Tracing substitutions in a minibinder against an ACT domain-containing protein

The target is an ACT domain-containing protein from a Planctomycetota bacterium.

Target sequence: MMEKRTQLSIAMENAPGQLGRLCRVLTQADVNIRGMCVSDATDVSVIRVLVSDTPAAEQALRQAGFAFTLQEVLVVTLDDRPGALEDLAVRLGQAGVNVHYLYGAANGAEGKAQLVLRVSDVETASEILSD

Starting minibinder sequence: GVTYEIDPRIGRYLAEWLAGLPRPRRVMAVEERDGRAFLEIASSVSYSIVWSAISALYLYLLAVEDEELKRNIEALMDELRALAREVAAR

Modelled complex:
């Protein structure tokens, strides 16, 4: 099972309390976080989030003065078993689709794992994974 | 205040970022004159606004492939890091 979604990439000073500030802004806008990945390579951290209400999050982030971008990502539901991610990765590689990054997402389905993927060619990946 | 002459491409990016905020930015503005771009920052700028600008530039840096533009973005980020330290020391 696969769907296209919009991810937020939010940049901020890499310092204590900054994740908390971001989370408070989203909470006050009644936005739920469905998946998150934090990158701490420099004095700027980039927080990638998948949210329940992207337009509401965008408005709240702008009002709070956060810098952010939007990316198209794929959300893929896999069986939570050995080899499921390998099968996915092999199919993408054979089609020439690069995975820039991936991270886990919250889901309610027992025995399933939900992943967020940023890929080089969303349309090709989407066609491959629609099966 | 302080004024930085900047790459016009960076100027257009920052101008668009600033315009997207919910109210006019009295403390930070981009001006263009004769094909040159300038980032003007008021002496009243807050630490958080400076770091928001650094963060916006970092997102631009990640999207850019041109090496000269990357170097120019990094140079401005370093200037703003120094400004943030000055603001914090007040």
């Amino acid at each position: 099972m696969m769907e296209k979604r919009t991810q937020l990439s939010i940049a901020m000073e890499n310092a204590p309390g900054q994740l908390g500030r971001l989370c408070r802004v989203l909470t006050q806008a009644d936005v739920n976080i469905r998946g998150m990945c934090v990158s701490d390579a420099t004095d700027v951290s980039v927080i990638r989030v998948l949210v329940s209400d992207t337009p509401a999050a965008e408005q709240a982030l702008r009002q709070a003065g956060f810098a952010f971008t939007l990316q198209e990502v794929l959300v893929v539901t896999l069986d939570d078993r050995p080899g499921a991610l390998e099968d996915l990765a092999v199919r993408l590689g054979q089609a020439g689709v690069n995975v820039h990054y991936l991270y886990g997402a919250a889901n309610g389905a027992e025995g399933k794992a939900q992943l967020v993927l940023r890929v080089s060619d969303v349309e090709t990946a989407s066609e491959i994974l629609s099966d | 205040g302080v004024t930085y002459e900047i790459d016009p491409r960076i100027g257009r990016y920052l101008a668009e970022w600033l315009a997207g905020l919910p109210r006019p930015r009295r403390v930070m503005a981009v001006e263009e004159r004769d094909g040159r771009a300038f980032l003007e920052i008021a002496s009243s700028v807050s630490y958080s606004i400076v770091w928001s600008a650094i963060s916006a530039l970092y997102l631009y840096l990640l999207a850019v492939e041109d090496e000269e533009l990357k170097r120019n973005i990094e140079a401005l980020m370093d200037e703003l890091r120094a400004l943030a330290r000055e603001v914090a020391a007040r």

All structures and binding effects described here are computed predictions, not laboratory measurements.

Round 1. The template, meaning the best binder so far, is at first the starting design. It receives L to M at position 21 and Y to R at position 47. L21, in a loop, grazes the target's R62 and G65, while Y47, on helix 3, lies against the target's E13 and hydrogen-bonds to it. Predicted binding is essentially unchanged, so the template stays. M21 touches as lightly as leucine did. R47 forms a salt bridge with E13, which may simply trade one useful interaction for another.

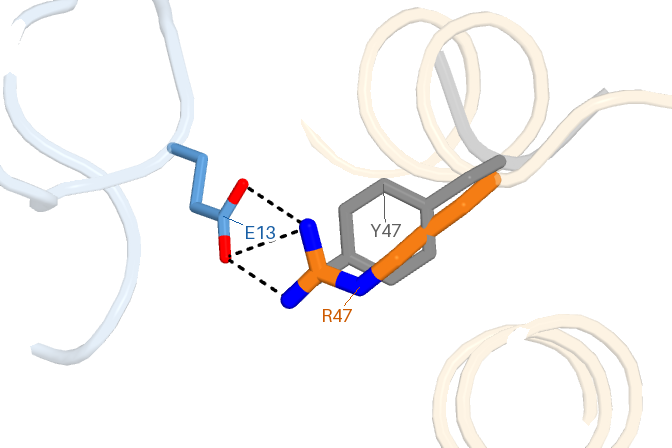
Y to R at position 47 beside the target's E13, with the old side chain in gray, the new one in orange and target residues in blue. These views use one predicted model apiece and draw its polar contacts as dashes; the text follows the consensus of the predictions, so the two can differ.

Round 2. The same two substitutions, L to M at position 21 and Y to R at position 47, are joined by P to Q at position 24. P24, on helix 2, has no lasting contact with the target. This variant is predicted to bind more tightly and becomes the template, carrying all three forward. Q24 hydrogen-bonds to the backbone of the target's G65, and M21 settles against G65 and R62. The binder's S52 loses its own bond to G65, and its P22 loosens from the target's R62 and Q63. Comparison with round 1 credits the gain to glutamine in this setting, probably because it offers a hydrogen-bond donor that proline lacks.

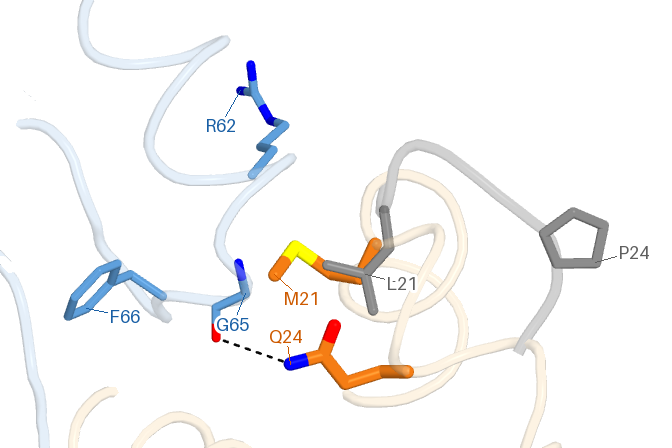
L to M at position 21 and P to Q at position 24, with the target's R62, G65 and F66.

Round 3. Next come Q to E at position 24 and S to L at position 55. Q24 bonds to the target's G65 backbone, and S55, on helix 3, rests on the target's A11. The model predicts much weaker binding, and the template is kept. E24 loses the bond, and M21 lets go of the target too. L55 spreads onto the target's M12 and V44, which the binder's W51 now also reaches. Glutamate's charged side chain cannot donate a hydrogen bond, and leucine may crowd the interface, so either could be responsible.

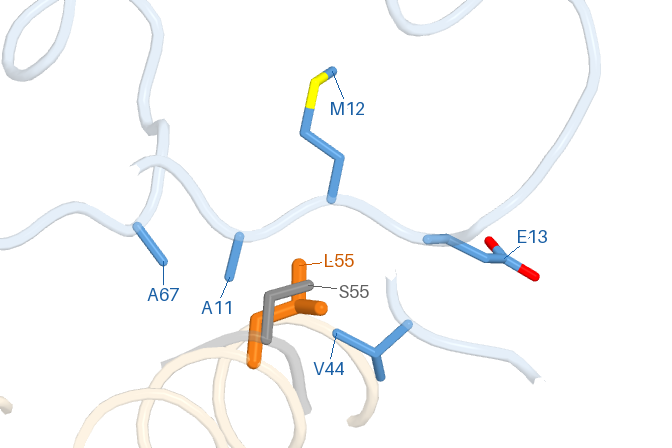
S to L at position 55, with the target's A11, M12, E13, V44 and A67.

Round 4. This round pairs S to T at position 55 with L to F at position 62, both on helix 3. S55 sits against the target's A11, and L62 brushes its V46. The pair is predicted to bind far more weakly and is dropped. T55 touches the target's A11, M12 and V44, while F62 finds no stable partner. Even an added methyl group may be awkward at 55, though the phenylalanine could share the blame.

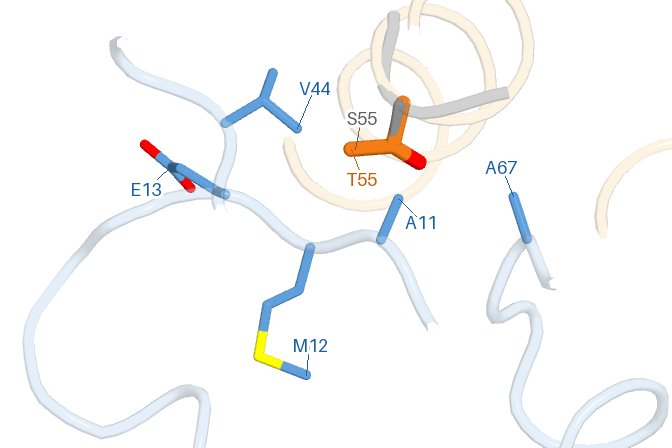
S to T at position 55, with the target's A11, M12, E13, V44 and A67.

Round 5. The substitutions are G to P at position 20, I to T at position 54 and R to E at position 81. G20, on helix 1, and I54, on helix 3, lightly touch the target's R62 and V44, respectively. R81, on helix 4, forms a salt bridge with the target's D43. Much weaker binding is predicted, and the template stands. The model cannot place this binder reliably, so new contacts are unknown. Plausibly, glutamate repels D43, proline strains the helix or threonine weakens hydrophobic packing.

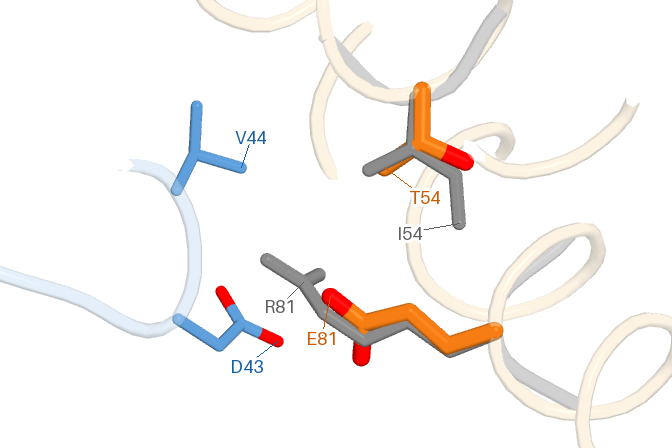
R to E at position 81 and I to T at position 54, laid onto the earlier design's pose, with the target's D43 and V44.

Round 6. Two neighbors change, M to F at position 21 and P to N at position 22. M21 lies against the target's R62 and G65, and P22, on helix 2, skims its R62 and Q63. The variant is predicted to bind more weakly and is set aside. F21 keeps only G65, and N22 makes no persistent contact. The binder also loses Q24's hydrogen bond and L59's contact with the target's T69. A rigid ring, or the loss of proline's backbone constraint, may shift this segment.

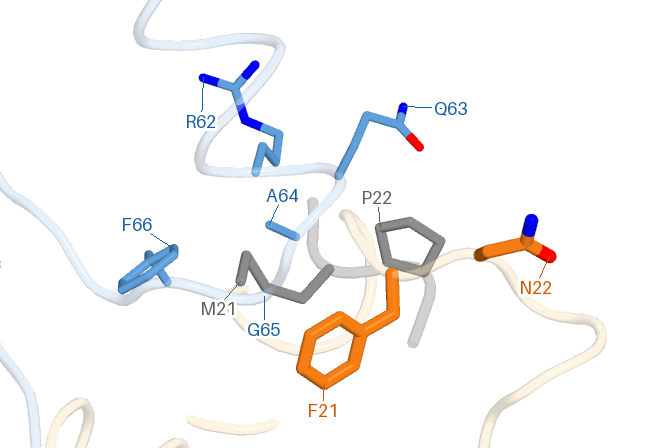
M to F at position 21 and P to N at position 22, with the target's R62 through F66.

Round 7. Helix 3 takes R to N at position 47 and L to G at position 59. R47 pairs with the target's E13, and L59 covers its A11, A67, F68 and T69. Predicted binding is far weaker, so neither substitution is kept. No dependable bound structure emerges. Asparagine is short and uncharged, while glycine removes a hydrophobic side chain and tends to destabilize helices, so two anchors may be lost together.

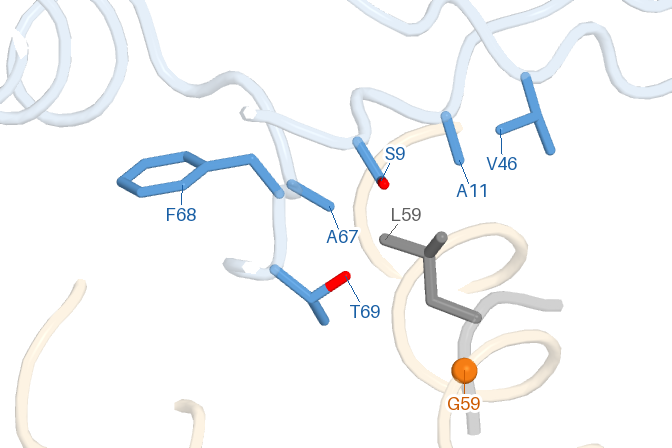
L to G at position 59, with the target's A11, V46, A67, F68 and T69.

Round 8. Also on helix 3 are A to M at position 56 and L to E at position 62. A56 just reaches the target's A67, and L62 just reaches its V46. Tighter binding is predicted, and both substitutions enter the template. M56 lies against the target's A67 and F68, while E62 sits loosely by its V46 and R48. The binder's L59 trades the target's A67 for V46, and the binder's R23 meets the target's A64. Methionine probably fills space that alanine left open, and glutamate may suit the nearby positive charge, but their contributions cannot be separated.

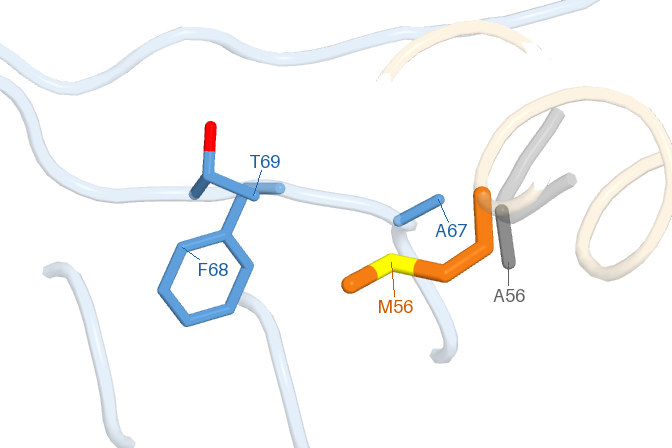
A to M at position 56, with the target's A67, F68 and T69.

Round 9. Helix 4 receives E to R at position 74 and E to K at position 79. Neither glutamate is in regular contact with the target. The variant is predicted to bind about as tightly as the template, which remains in place. The new residues also stay clear of the target, which probably explains why reversing both charges matters so little.

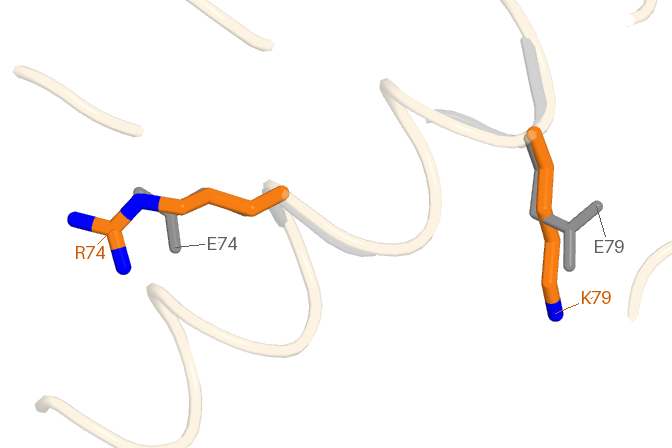
E to R at position 74 and E to K at position 79, with no target residue close enough to be drawn.

Round 10. This variant combines R to Q at position 47, L to M at position 59 and R to Y at position 81. The arginines form salt bridges with the target's E13 and D43, respectively, and L59 contacts its A11, V46, F68 and T69. It is predicted to bind much more weakly and is discarded. Its position on the target is uncertain. Losing both positive charges is a plausible cause, although methionine may also fit less well than leucine.

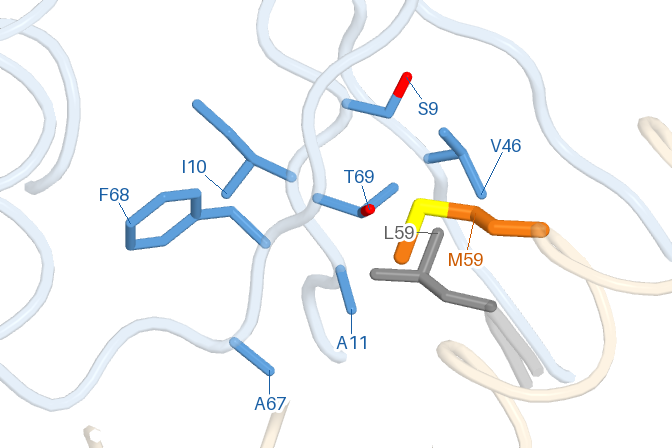
L to M at position 59, with the target's A11, V46, A67, F68 and T69.

Round 11. Here the substitutions are S to F at position 55 and R to H at position 81. S55 meets the target's A11, and R81 lies along its D43 in a salt bridge. The prediction is for far weaker binding, leaving the template as it is. Again the model finds no trustworthy arrangement. Phenylalanine may be too large for the serine's space, and histidine, shorter and mostly neutral, is unlikely to replace arginine's charge pairing.

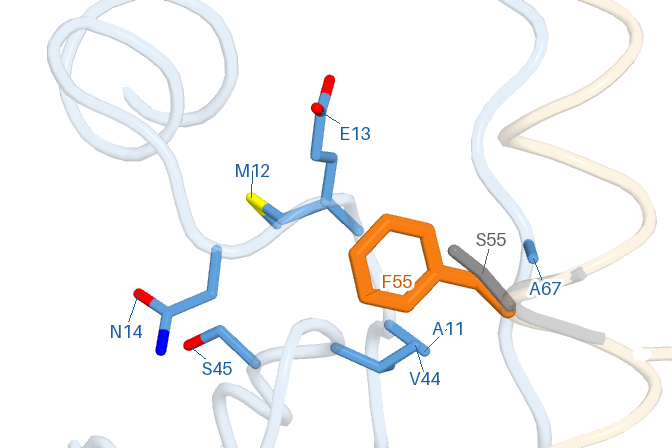
S to F at position 55, laid onto the earlier design's pose, with the target's A11, M12, E13 and V44.

Round 12. I to V at position 54 accompanies E to W at position 62. I54 grazes the target's V44, and E62 grazes its V46 and R48. The result is predicted to bind more weakly and is not retained. V54 keeps the light touch, whereas W62 has no consistent contact. As with phenylalanine in round 4, an aromatic ring seems to find nowhere to settle, though these small contact changes do not fully explain the loss.

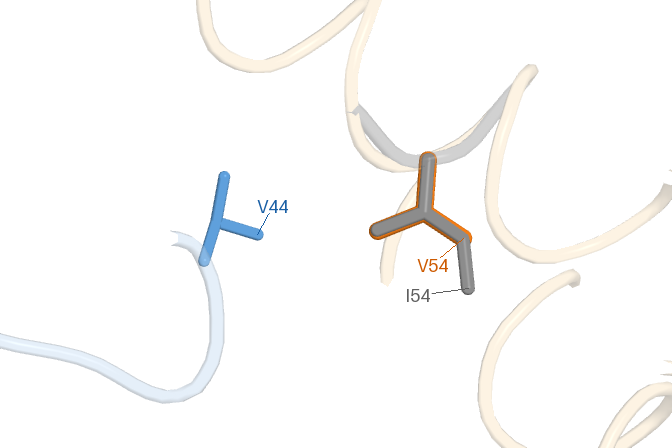
I to V at position 54, with the target's V44.

Round 13. The template receives G to Y at position 20 and M to A at position 21. G20 is at the fringe of the target's R62, and M21 rests on both R62 and G65. Binding is predicted to be weaker, so the template holds. Y20 leans on R62, and the binder's E62 gains a salt bridge with the target's R48, but A21 falls out of contact. The additions apparently do not make up for methionine's lost reach.

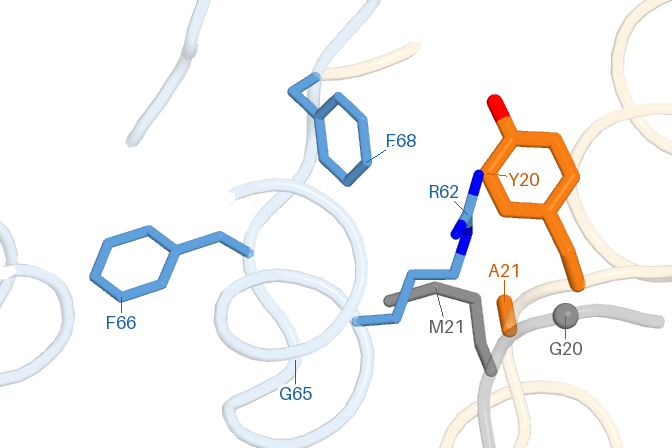
M to A at position 21 and G to Y at position 20, with the target's R62, G65, F66 and F68.

Round 14. Now M to L at position 21 is paired with P to E at position 22. M21 contacts the target's R62 and G65, and P22 brushes its R62 and Q63. The variant is predicted to bind far more weakly and goes no further. L21 only skims R62, and E22 has no stable contact. Although L59 regains the target's A67, the binder's R23 and Q24 lose their holds on the target's A64 and G65. As in round 6, M21 and P22 together seem to position the residues that follow them.

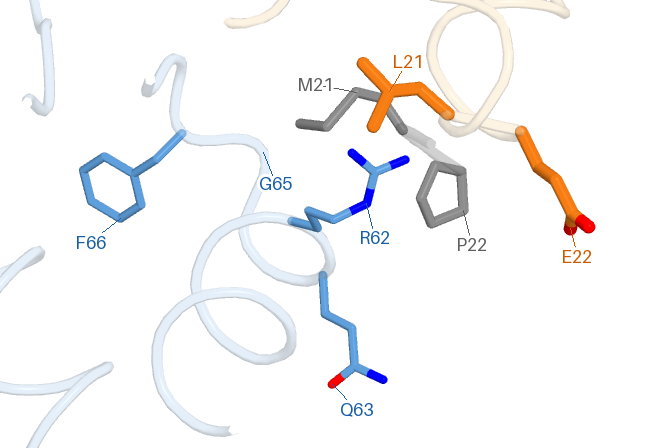
M to L at position 21 and P to E at position 22, with the target's R62, Q63, G65 and F66.

Round 15. This round brings P to R at position 22, S to A at position 55 and L to V at position 59. P22 lightly touches the target's R62 and Q63, S55 its A11 more firmly, and L59 spans its A11, V46, F68 and T69. Predicted binding weakens greatly, and the template is unchanged. R22 loses contact, A55 keeps A11, and V59 retains only V46. The binder's M21 moves from the target's G65 to F68, M56 reaches the target's T69, and R23 leaves the target's A64. The binder's E62 pairs with the target's R48. Valine's shorter reach is a likely cost, but the other substitutions may contribute.

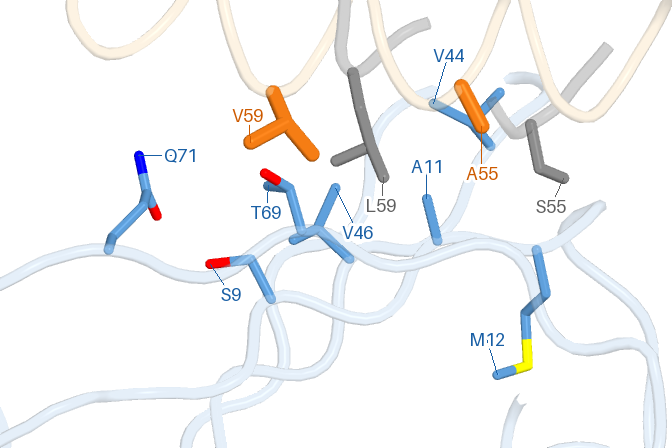
L to V at position 59 and S to A at position 55, with the target's A11, V44, V46 and T69.

Round 16. The substitutions are S to D at position 48 and A to V at position 53. Both sit on helix 3 without lasting target contact. This variant is predicted to bind more tightly and takes over as the template. Neither new residue engages the target. Elsewhere, the binder's W17 comes to rest on the target's A67, while the binder's R23 approaches the like-charged R21 of the target. The contacts do not clearly explain the gain, which may reflect a subtle shift in how the binder's helices sit.

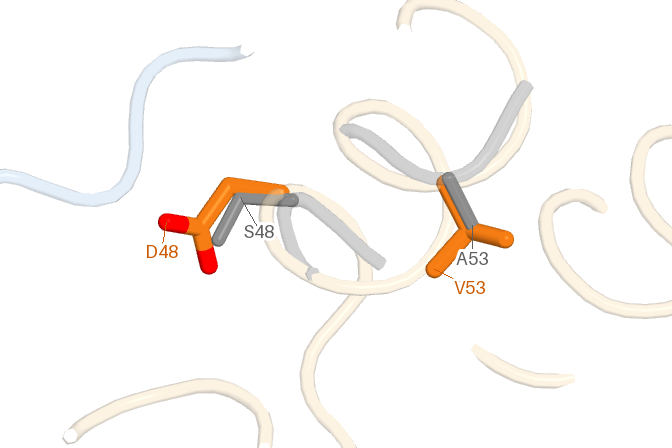
S to D at position 48 and A to V at position 53, with no target residue close enough to be drawn.

Round 17. Two side chains are shortened, L to V at position 59 and E to D at position 62. In this template L59 covers the target's A11, V46, A67, F68 and T69, and E62 brushes its V46 and R48. Far weaker binding is predicted, and both substitutions are dropped. The model gives no reliable placement. Valine may again leave the patch underfilled, and both new residues favor helices less than those they replace.

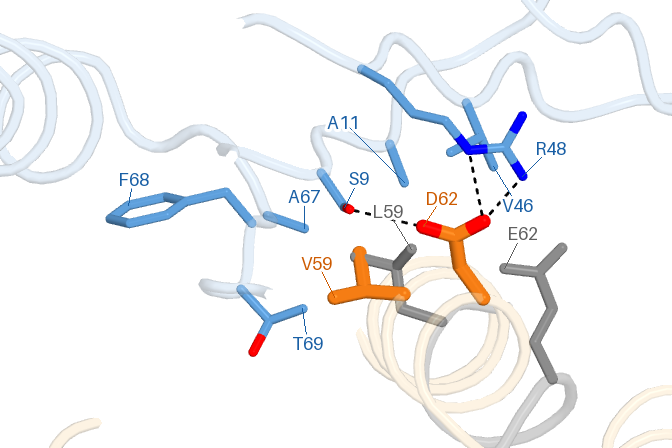
L to V at position 59 and E to D at position 62, with the target's A11, V46, R48, F68 and T69.

Round 18. M to I at position 21 comes with R to K at position 23 and L to F at position 59. M21 contacts the target's R62 and G65. R23, on helix 2, hydrogen-bonds to the target's A64 backbone near its R21, and L59 covers the same patch as before. The combination is predicted to bind much more weakly, so the template stays. I21 keeps only R62, K23 merely grazes the target's Q63 and A64, and F59 exchanges the target's V46 for S9. The binder's W17 leaves the target's A67, while D48 gains a salt bridge with the target's R21. That bridge apparently cannot offset the lost hydrogen bond and altered packing.

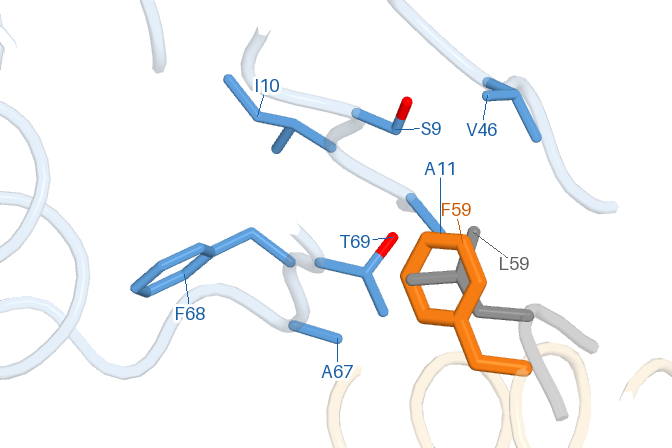
L to F at position 59, with the target's S9, A11, V46, A67, F68 and T69.

The best design overall is the template from round 16. It carries M21, Q24, R47, D48, V53, M56 and E62, has a confidently modelled interface, and is predicted to bind far more tightly than the starting design.

Final sequence: GVTYEIDPRIGRYLAEWLAGMPRQRRVMAVEERDGRAFLEIASSVSRDIVWSVISMLYLYLEAVEDEELKRNIEALMDELRALAREVAAR

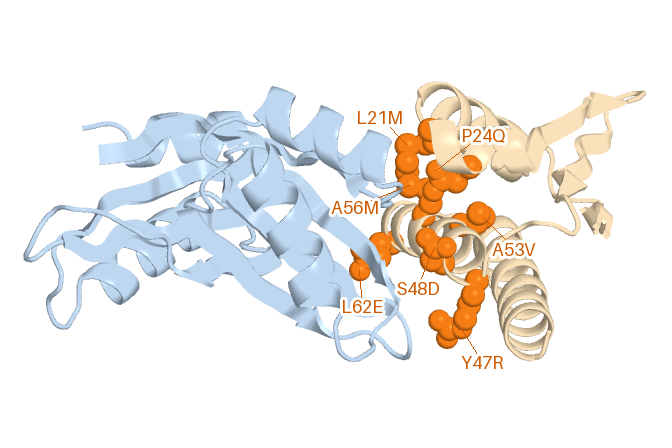
The whole final complex, with the target in pale blue, the binder in pale orange and the side chains that differ from the start as orange spheres.

The predictions favor a binder that covers the target's A11, V44, V46 and A67 through T69 with well-fitted hydrophobic side chains. Leucine at binder position 59 is central, supported by M56, Y58 and W17, with a small serine at 55 against the target's A11. Every variant replacing L59 or S55 is predicted to bind far more weakly, although each also carries other substitutions.

Around that patch, the target's acidic E13 and D43 suit arginines at binder positions 47 and 81, with W51 lying against both acids. Tyrosine appears to serve about as well at 47. The target's backbone at A64 and G65 suits hydrogen-bond donors, supplied by the binder's R23 and Q24, with M21 and P22 apparently holding them in place. The binder's E62, D48 and V53 belong to favored combinations, but their individual roles are unresolved.

The predictions argue against bulk at binder position 55, aromatic rings at 62, resizing L59, giving up the positive charge at 81, and disturbing positions 21 through 24. Reversing the charges at 74 and 79, away from the target, offers no predicted benefit, and an extra contact or salt bridge seems to be worth little when it comes at the expense of an existing anchor.